# Tuning an antibody Fv against a UPF0033 domain protein

The starting design was an antibody Fv that sat across a helix and a neighbouring strand of its target, the UPF0033 domain-containing protein from Candidatus Synechococcus spongiarum.

Target sequence: MGLDLRGVPCPLNAVRCQLAFEKLTVGEGLRVTLDSGEPLESVVRQFLDAGQQVDVEINSEQDATVLVTRLSP

Starting design: VH: EVQLVQSGAEVKKPGASVKVSCKASGYTFTDYNIHWVRQAPGQGLEWIGGISPGEALKYYRRKFQGRVTMTADTSTSTVYMELSSLRSEDTAVYYCARAAGLSEDLSSALAYWGQGTLVTVSS VL: DVQVTQSPSSLSASVGDRVTITCRSSQSVTRSNGKKKLSWYLHKPGKAPQLLIYDNSNRFSGVPDRFSGSGSGTDFTLTISSLQPEDFATYYCLQYWSLPRTFGQGTKVEIK

Predicted structure:
Amino acid sequence: MGLDLRGVPCPLNAVRCQLAFEKLTVGEGLRVTLDSGEPLESVVRQFLDAGQQVDVEINSEQDATVLVTRLSP
Amino acid sequence: EVQLVQSGAEVKKPGASVKVSCKASGYTFTDYNIHWVRQAPGQGLEWIGGISPGEALKYYRRKFQGRVTMTADTSTSTVYMELSSLRSEDTAVYYCARAAGLSEDLSSALAYWGQGTLVTVSS
Amino acid sequence: DVQVTQSPSSLSASVGDRVTITCRSSQSVTRSNGKKKLSWYLHKPGKAPQLLIYDNSNRFSGVPDRFSGSGSGTDFTLTISSLQPEDFATYYCLQYWSLPRTFGQGTKVEIK
């Protein structure tokens, strides 16, 4: 599942990530592209605090793609 | 106090892989990320990536994506960095470094460093 | 990637000298909370790098107060107020506003 949230400010980016994540089953992944800096850090923290797997692919100085893998129901 | 002790020097041929270990002590291992940084001869420091100790978070510099794998073993408080498809330009001293801030903080300085591991890639 | 450029590449100095090293970022490294995500490191051959200054102006634990950091926007300075024998080393700045983390090229401080 993929989501492009570049240009979406906090906290709206976090809410949209959460809504998309809630559609996943265990083992499924959500790919989210986010602006660098605070948007990226906020989403990473959100899913780490939720006990999920987070992998960051750095695209450029402007954005990164986060892969969140759902580990628990 | 806080110590990061790395594995010894390695000599590898091009195309091989190397796995460097970084054993942590003196703090709660699961609270802080470990980063990897290298320095090629005559060059400056180059950041490679980082990992949380539970492996819940991994992040790699784009040029290493696909060649680098970072893992952790919480039972031994050890982080590993494996670099594959080695080339001569991968000859460098490789350092592990602990982030200053908690593991979910991506914007943290590198507070404590390992002693370095020389990896030499030569024919 | 956010680039950081140090100057000078090297300098020669005597014990007791005041030394300044600059680091310029390709864009702002200031977060919305006002923290400037730039740090300074000291590195000697055969030794681990050592954190000196984090968040632009905070000395790390155990770092002598002759080391200070300052700056804003894209221009940052490490100052050593009175150079000591153990301060001859290569110095690096690091930006950590975004990933990837990027170091300056280094400034070698040599004995005159």

Numbering is sequential along each chain. Binder residues carry a VH or VL label, and unlabelled residues belong to the target.

In CDR-H2, VH A56 and VH K58 made backbone hydrogen bonds with the target strand, while VH L57 rested against V44, L48 and V54. CDR-H3 and CDR-L1 met the helix, where VL R31 formed a salt bridge with E41. VH W47, VL L99 and VL P100 gathered around I58.

All structures and outcomes here were computed from models of the interface, not measured.

## 1. VH A56P

The first candidate changed A to P at position 56 of VH, and predicted affinity declined. Alanine had made a backbone hydrogen bond with V54, whereas the proline variant could not be placed reliably on the target. Proline restricts the backbone and lacks an amide hydrogen, so it may have disturbed the strand pairing. The starting design remained the current lead.

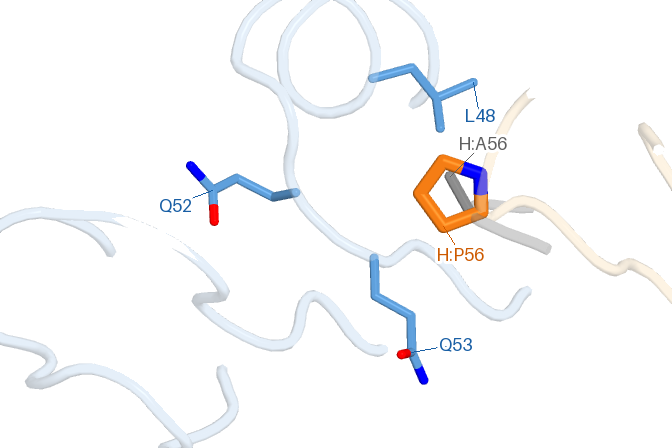
VH A56P near L48, Q52 and Q53, with the old side chain gray, the new one orange and target residues blue. The close-ups each come from a single predicted structure, whose polar contacts are dashed; the text counts only contacts that most of the models share.

## 2. VH A56V and K58Q

With A to V at position 56 and K to Q at position 58 of VH, the modelled interaction lost strength against the current lead. Both original residues had bonded to V54 through the backbone, and VH K58 also to V56. The variant had no dependable binding geometry. Side chains can influence backbone pairing, but neither change could be blamed individually, and both were dropped.

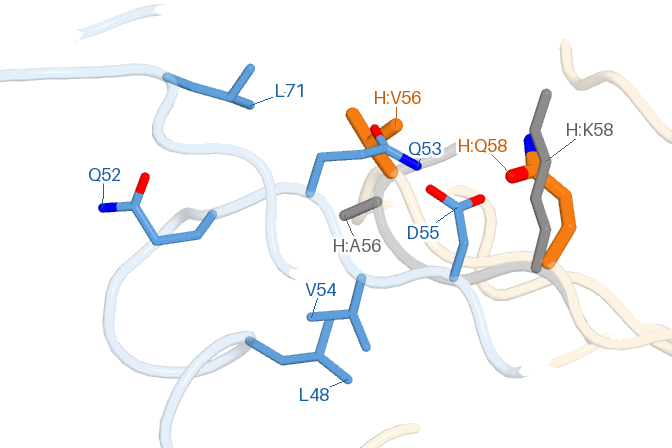
VH A56V and K58Q, laid onto the earlier design's pose, near Q53, V54 and D55.

## 3. VH A56P and L57F

The form carrying A to P at position 56 and L to F at position 57 of VH was predicted to perform worse than the current lead. The original pair had supplied a backbone bond to V54 and nonpolar contact with V44, L48 and V54, while the variant's placement was uncertain. Proline alone had already done similar harm, so this discarded candidate said little about phenylalanine.

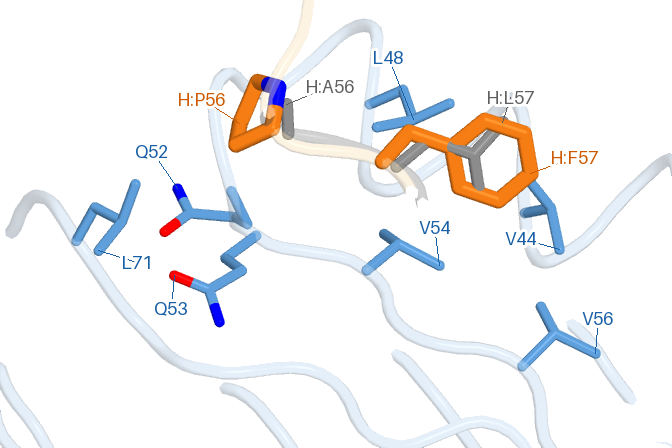
VH A56P and L57F near V44, L48, Q53 and V54.

## 4. VH E104D

Predicted binding improved with E to D at position 104 of VH. Glutamate had lain against R45, close to the like charge of D49. Aspartate kept both neighbours, added contact with L48 and formed a salt bridge with R45. The shorter side chain probably positioned its carboxylate better in this pose, and the candidate became the current lead.

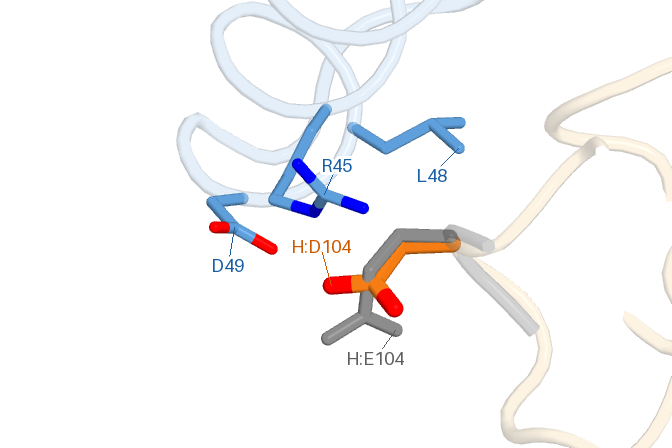
VH E104D beside R45, L48 and D49.

## 5. VL L99F and P100L

For the variant with L to F at position 99 and P to L at position 100 of VL, computed affinity improved greatly. Both old residues had contacted only I58. VL F99 now reached L40, V44, V56 and I58, and VL L100 touched I58 and E61. The ring plausibly filled a hydrophobic patch between helix and strand, though the two changes shared the credit.

The pose also shifted. VH E55 traded its backbone bond to Q53 for a salt bridge with R45 and contact with L48, ending up near the like charge of D49. VH D104 no longer lay snugly against R45 and L48. Both changes were carried forward.

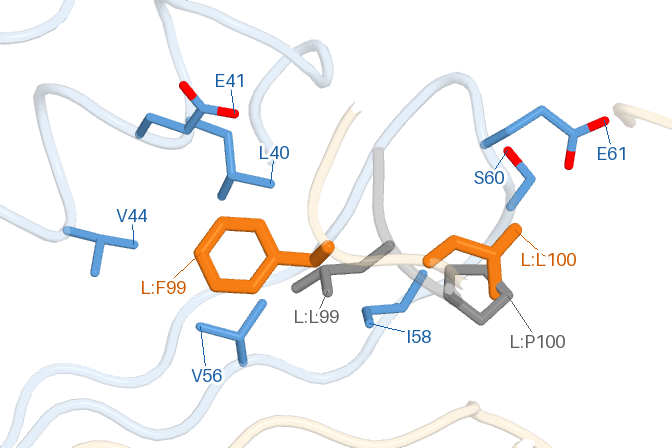
VL L99F and P100L among L40, V44, V56, I58 and E61.

## 6. VH L106F

After L to F at position 106 of VH, the modelled interaction gained strength over the current lead. In the shifted pose leucine had only grazed E41, whereas phenylalanine settled against E41 and V44. Firmer contact with the helix was the likely benefit, even though VL F99 lost touch with V56. The change was kept.

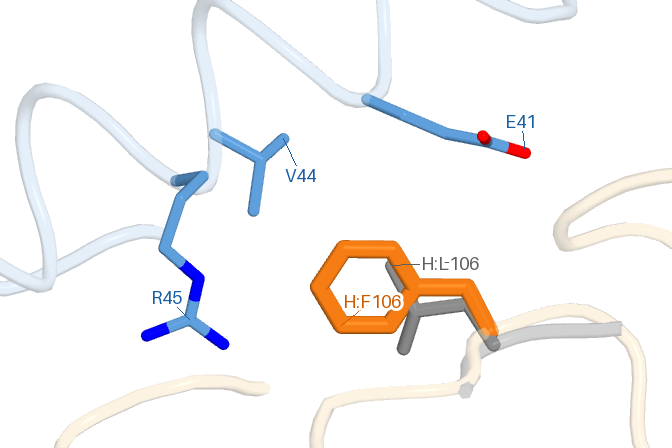
VH L106F beside E41, V44 and R45.

## 7. VH D104G

The form with D to G at position 104 of VH was predicted to perform on a par with the current lead. Aspartate by now only brushed R45, as did glycine, suggesting that the side chain had become dispensable after the pose shifted. A hydrogen bond from VL S98 to the G37 backbone disappeared at no evident cost. Aspartate stayed.

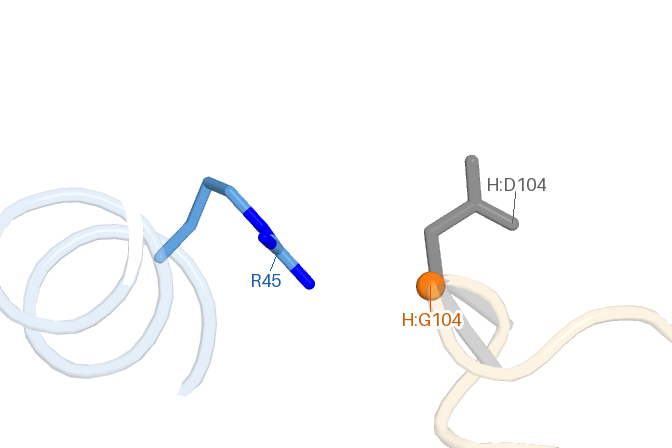
VH D104G next to R45.

## 8. VL Q27G

Predicted binding held with Q to G at position 27 of VL. Glutamine had made only glancing contact with E61 and Q62, and glycine made none that persisted. These peripheral contacts apparently contributed little, and the current lead was unchanged.

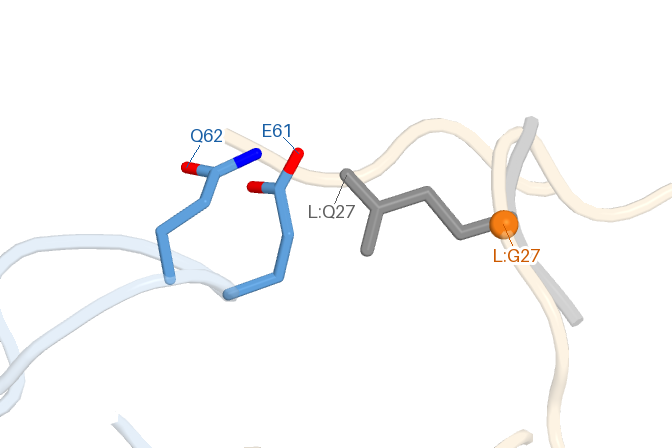
VL Q27G near E61 and Q62.

## 9. VH D104Q

For D to Q at position 104 of VH, computed affinity held steady. The neutral amide skimmed R45 just as the acid had, so a negative charge seemed unnecessary here. VH L57 lost its V44 contact without a clear penalty. The change was not adopted.

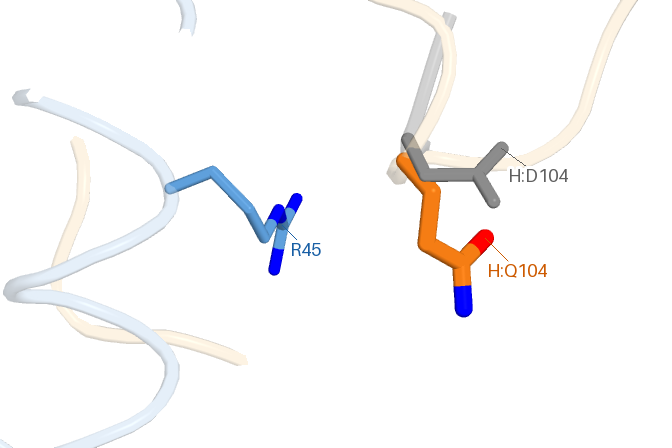
VH D104Q next to R45.

## 10. VH D104Y

With D to Y at position 104 of VH, the modelled interaction kept the strength of the current lead. Even this large ring hardly engaged R45, much like aspartate. Elsewhere, VL V2 gained a backbone hydrogen bond to E61 and VH L57 slipped off V44. The extra bulk appeared to find nothing useful to fill and was not kept.

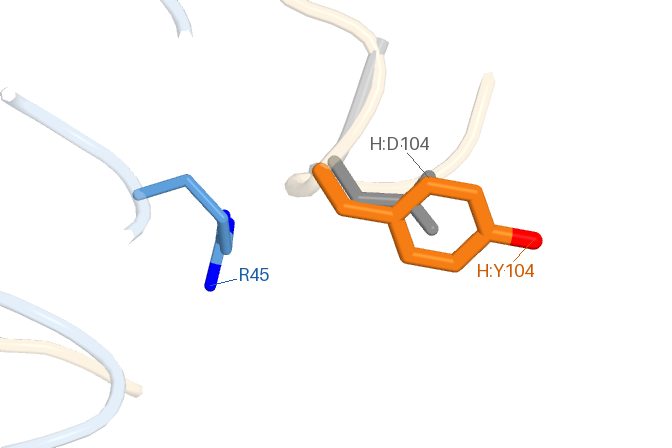
VH D104Y next to R45.

## 11. VL S32H and W97Y

The candidate combining S to H at position 32 and W to Y at position 97 of VL was predicted to perform worse than the current lead. Serine had hydrogen-bonded to E38, but histidine found no stable partner. Tryptophan had covered S36 and G37, while tyrosine only grazed G37 and E41.

The contacts of VL S98 with G37 and VH L57 with V44 also went. A broad indole may suit the exposed backbone around a glycine, but the lost serine bond could equally have explained the decline. Both changes were dropped.

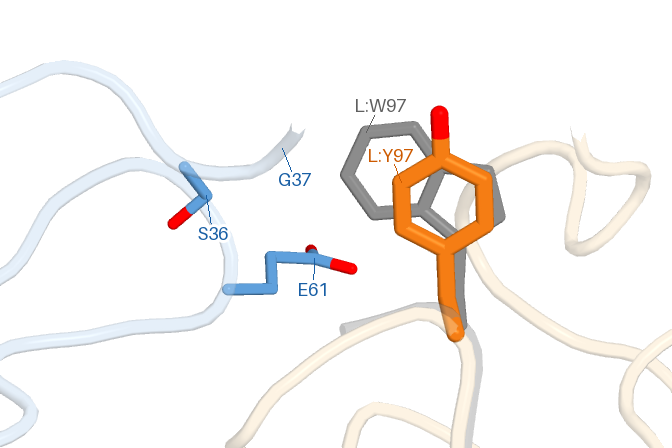
VL W97Y near S36, G37 and E61.

## 12. VH D104E

Predicted binding held with D to E at position 104 of VH, a return to the starting residue. Both acids made only marginal contact with R45. Aspartate's advantage in candidate 4 therefore seemed to belong to the earlier pose, a good reason to recheck old gains after a binder moves. The current lead retained aspartate.

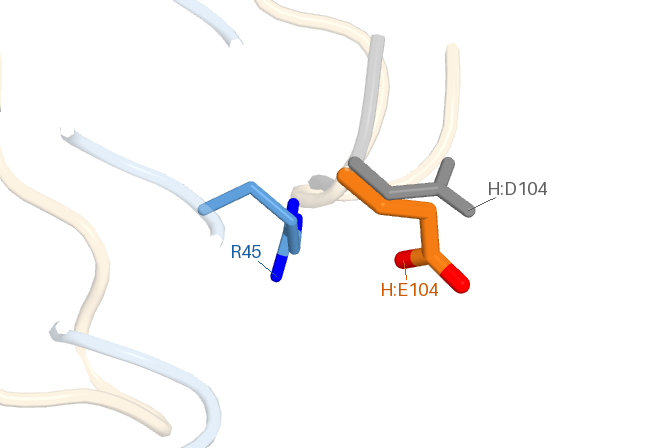
VH D104E next to R45.

## 13. VL F99V

For F to V at position 99 of VL, computed affinity declined. Phenylalanine had spanned L40, E41, V44 and I58, whereas valine reached only I58, as the original leucine had. This isolated change supported the idea that the position needed reach to the helix as well as hydrophobicity. Phenylalanine stayed.

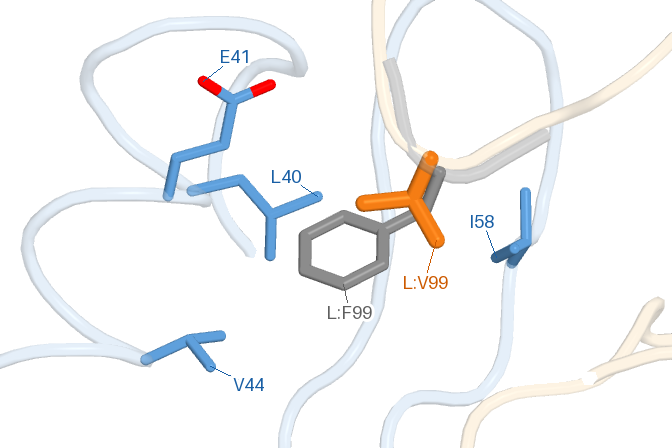
VL F99V among L40, E41, V44 and I58.

## 14. VH Y59D

With Y to D at position 59 of VH, the modelled interaction lost a great deal of strength against the current lead. Tyrosine had rested on V56, and no trustworthy arrangement emerged for the variant. Replacing an aromatic ring with a short acid probably removed nonpolar cover and may have brought repulsion from nearby E57. The change was rejected.

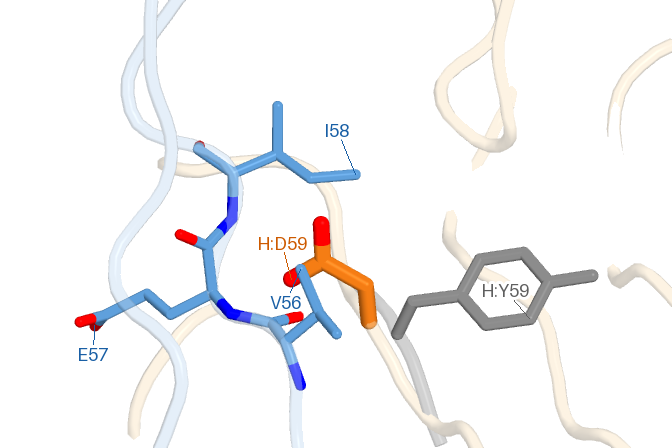
VH Y59D, laid onto the earlier design's pose, near V56, E57 and I58.

## 15. VH F106I

The form with F to I at position 106 of VH was predicted to match the current lead. Isoleucine kept the contact with E41 but not V44, and the contacts of VH L57 with V44 and VL S98 with G37 lapsed too. A ring thus seemed optional. What phenylalanine and isoleucine shared, and leucine had lacked in the shifted pose, was solid contact with E41. Phenylalanine was retained.

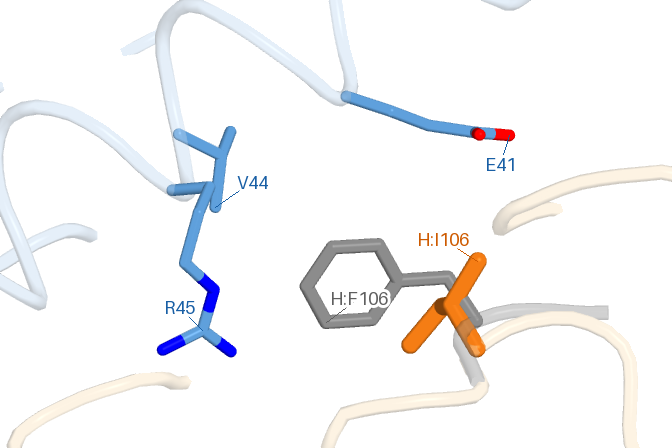
VH F106I beside E41, V44 and R45.

## 16. VH L57Y

Predicted binding worsened with L to Y at position 57 of VH. Tyrosine kept leucine's contacts with L48 and V54 but missed V44. VH K58 gained contact with D55 and VH F106 with R45, while VL S98 lost its bond to G37.

The same losses had been tolerated in other candidates, so the contacts alone did not explain the decline. The larger, more polar ring may have fitted this hydrophobic site poorly. Leucine stayed.

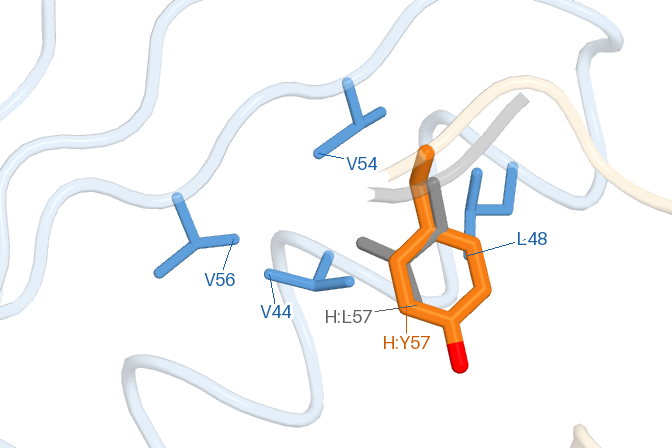
VH L57Y among V44, L48, V54 and V56.

## 17. VL L100N

For L to N at position 100 of VL, computed affinity held steady. Asparagine preserved the contacts with I58 and E61 and added a hydrogen bond to E61, while VH L57 lost V44. The new bond may only have repaid the cost of taking a polar group out of water. The change was not carried forward.

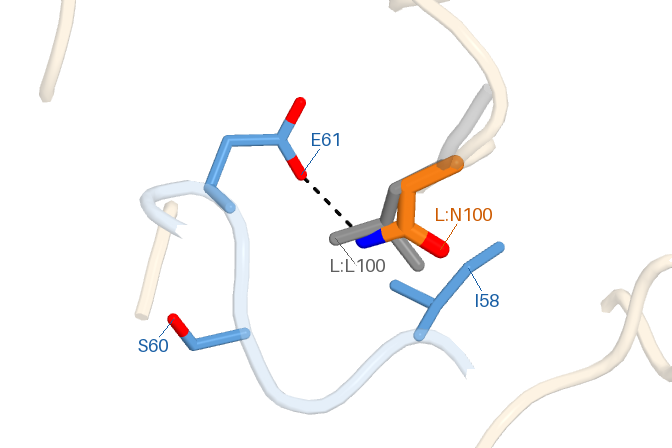
VL L100N near I58, S60 and E61.

## 18. VL Q95H

With Q to H at position 95 of VL, the modelled interaction gained strength over the current lead. Glutamine had hydrogen-bonded to E61, whereas histidine lay against it, and VL S98 lost its bonds to G37 and E41. The ring may have fitted more snugly, but the contacts offered no clear explanation for the gain. The change was kept.

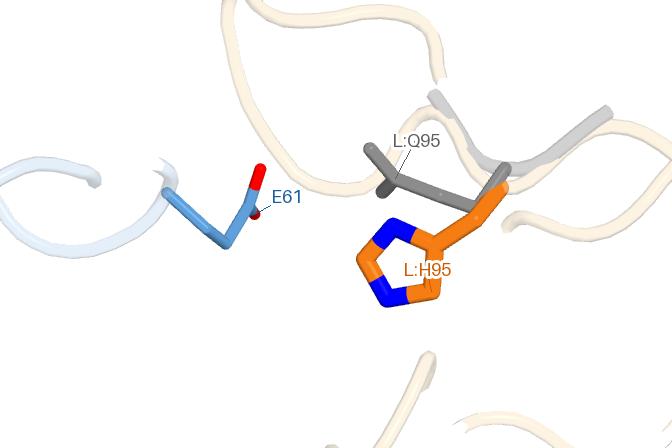
VL Q95H next to E61.

## The final design and what this target wants

Candidate 18 was the best overall, with far better predicted binding than the start. It carried VH E104D and L106F together with VL Q95H, L99F and P100L.

Final design: VH: EVQLVQSGAEVKKPGASVKVSCKASGYTFTDYNIHWVRQAPGQGLEWIGGISPGEALKYYRRKFQGRVTMTADTSTSTVYMELSSLRSEDTAVYYCARAAGLSDDFSSALAYWGQGTLVTVSS VL: DVQVTQSPSSLSASVGDRVTITCRSSQSVTRSNGKKKLSWYLHKPGKAPQLLIYDNSNRFSGVPDRFSGSGSGTDFTLTISSLQPEDFATYYCLHYWSFLRTFGQGTKVEIK

Its interface was modelled with confidence, and backbone pairing ran from VH A56 through VH K58 and VH Y60 to VH R62, along V54, V56 and I58.

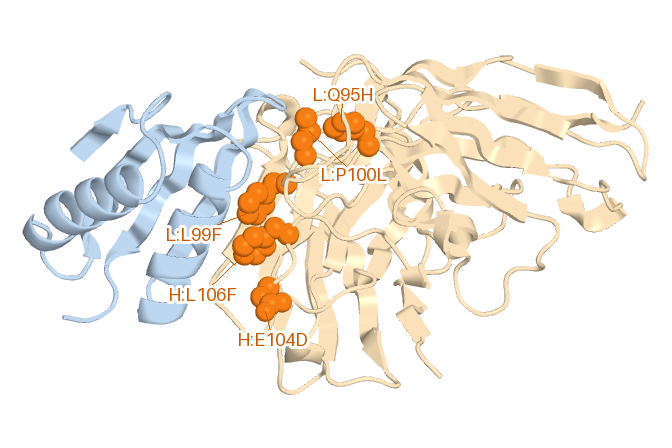
The whole final complex, with the target pale blue, the binder pale orange and side chains that differ from the start as orange spheres.

The predictions favored a binder that paired with the target strand and covered the hydrophobic surface between that strand and the helix. That meant a long-reaching aromatic at VL 99, leucine over tyrosine at VH 57, tyrosine against V56 at VH 59, and phenylalanine or isoleucine against the helix at VH 106. At the edges, they favored histidine at VL 95 beside E61 and keeping VL S32 and VL W97, which were only changed together. VL R31 and VH E55 supplied salt bridges to E41 and R45, though neither was varied.

VH 104 became tolerant once the pose shifted, VL 27 accepted glycine, and VL 100 accepted asparagine. The predictions argued against proline at VH 56, the combined VH A56V and K58Q changes, a small side chain at VL 99 and, most strongly, aspartate in place of the ring at VH 59.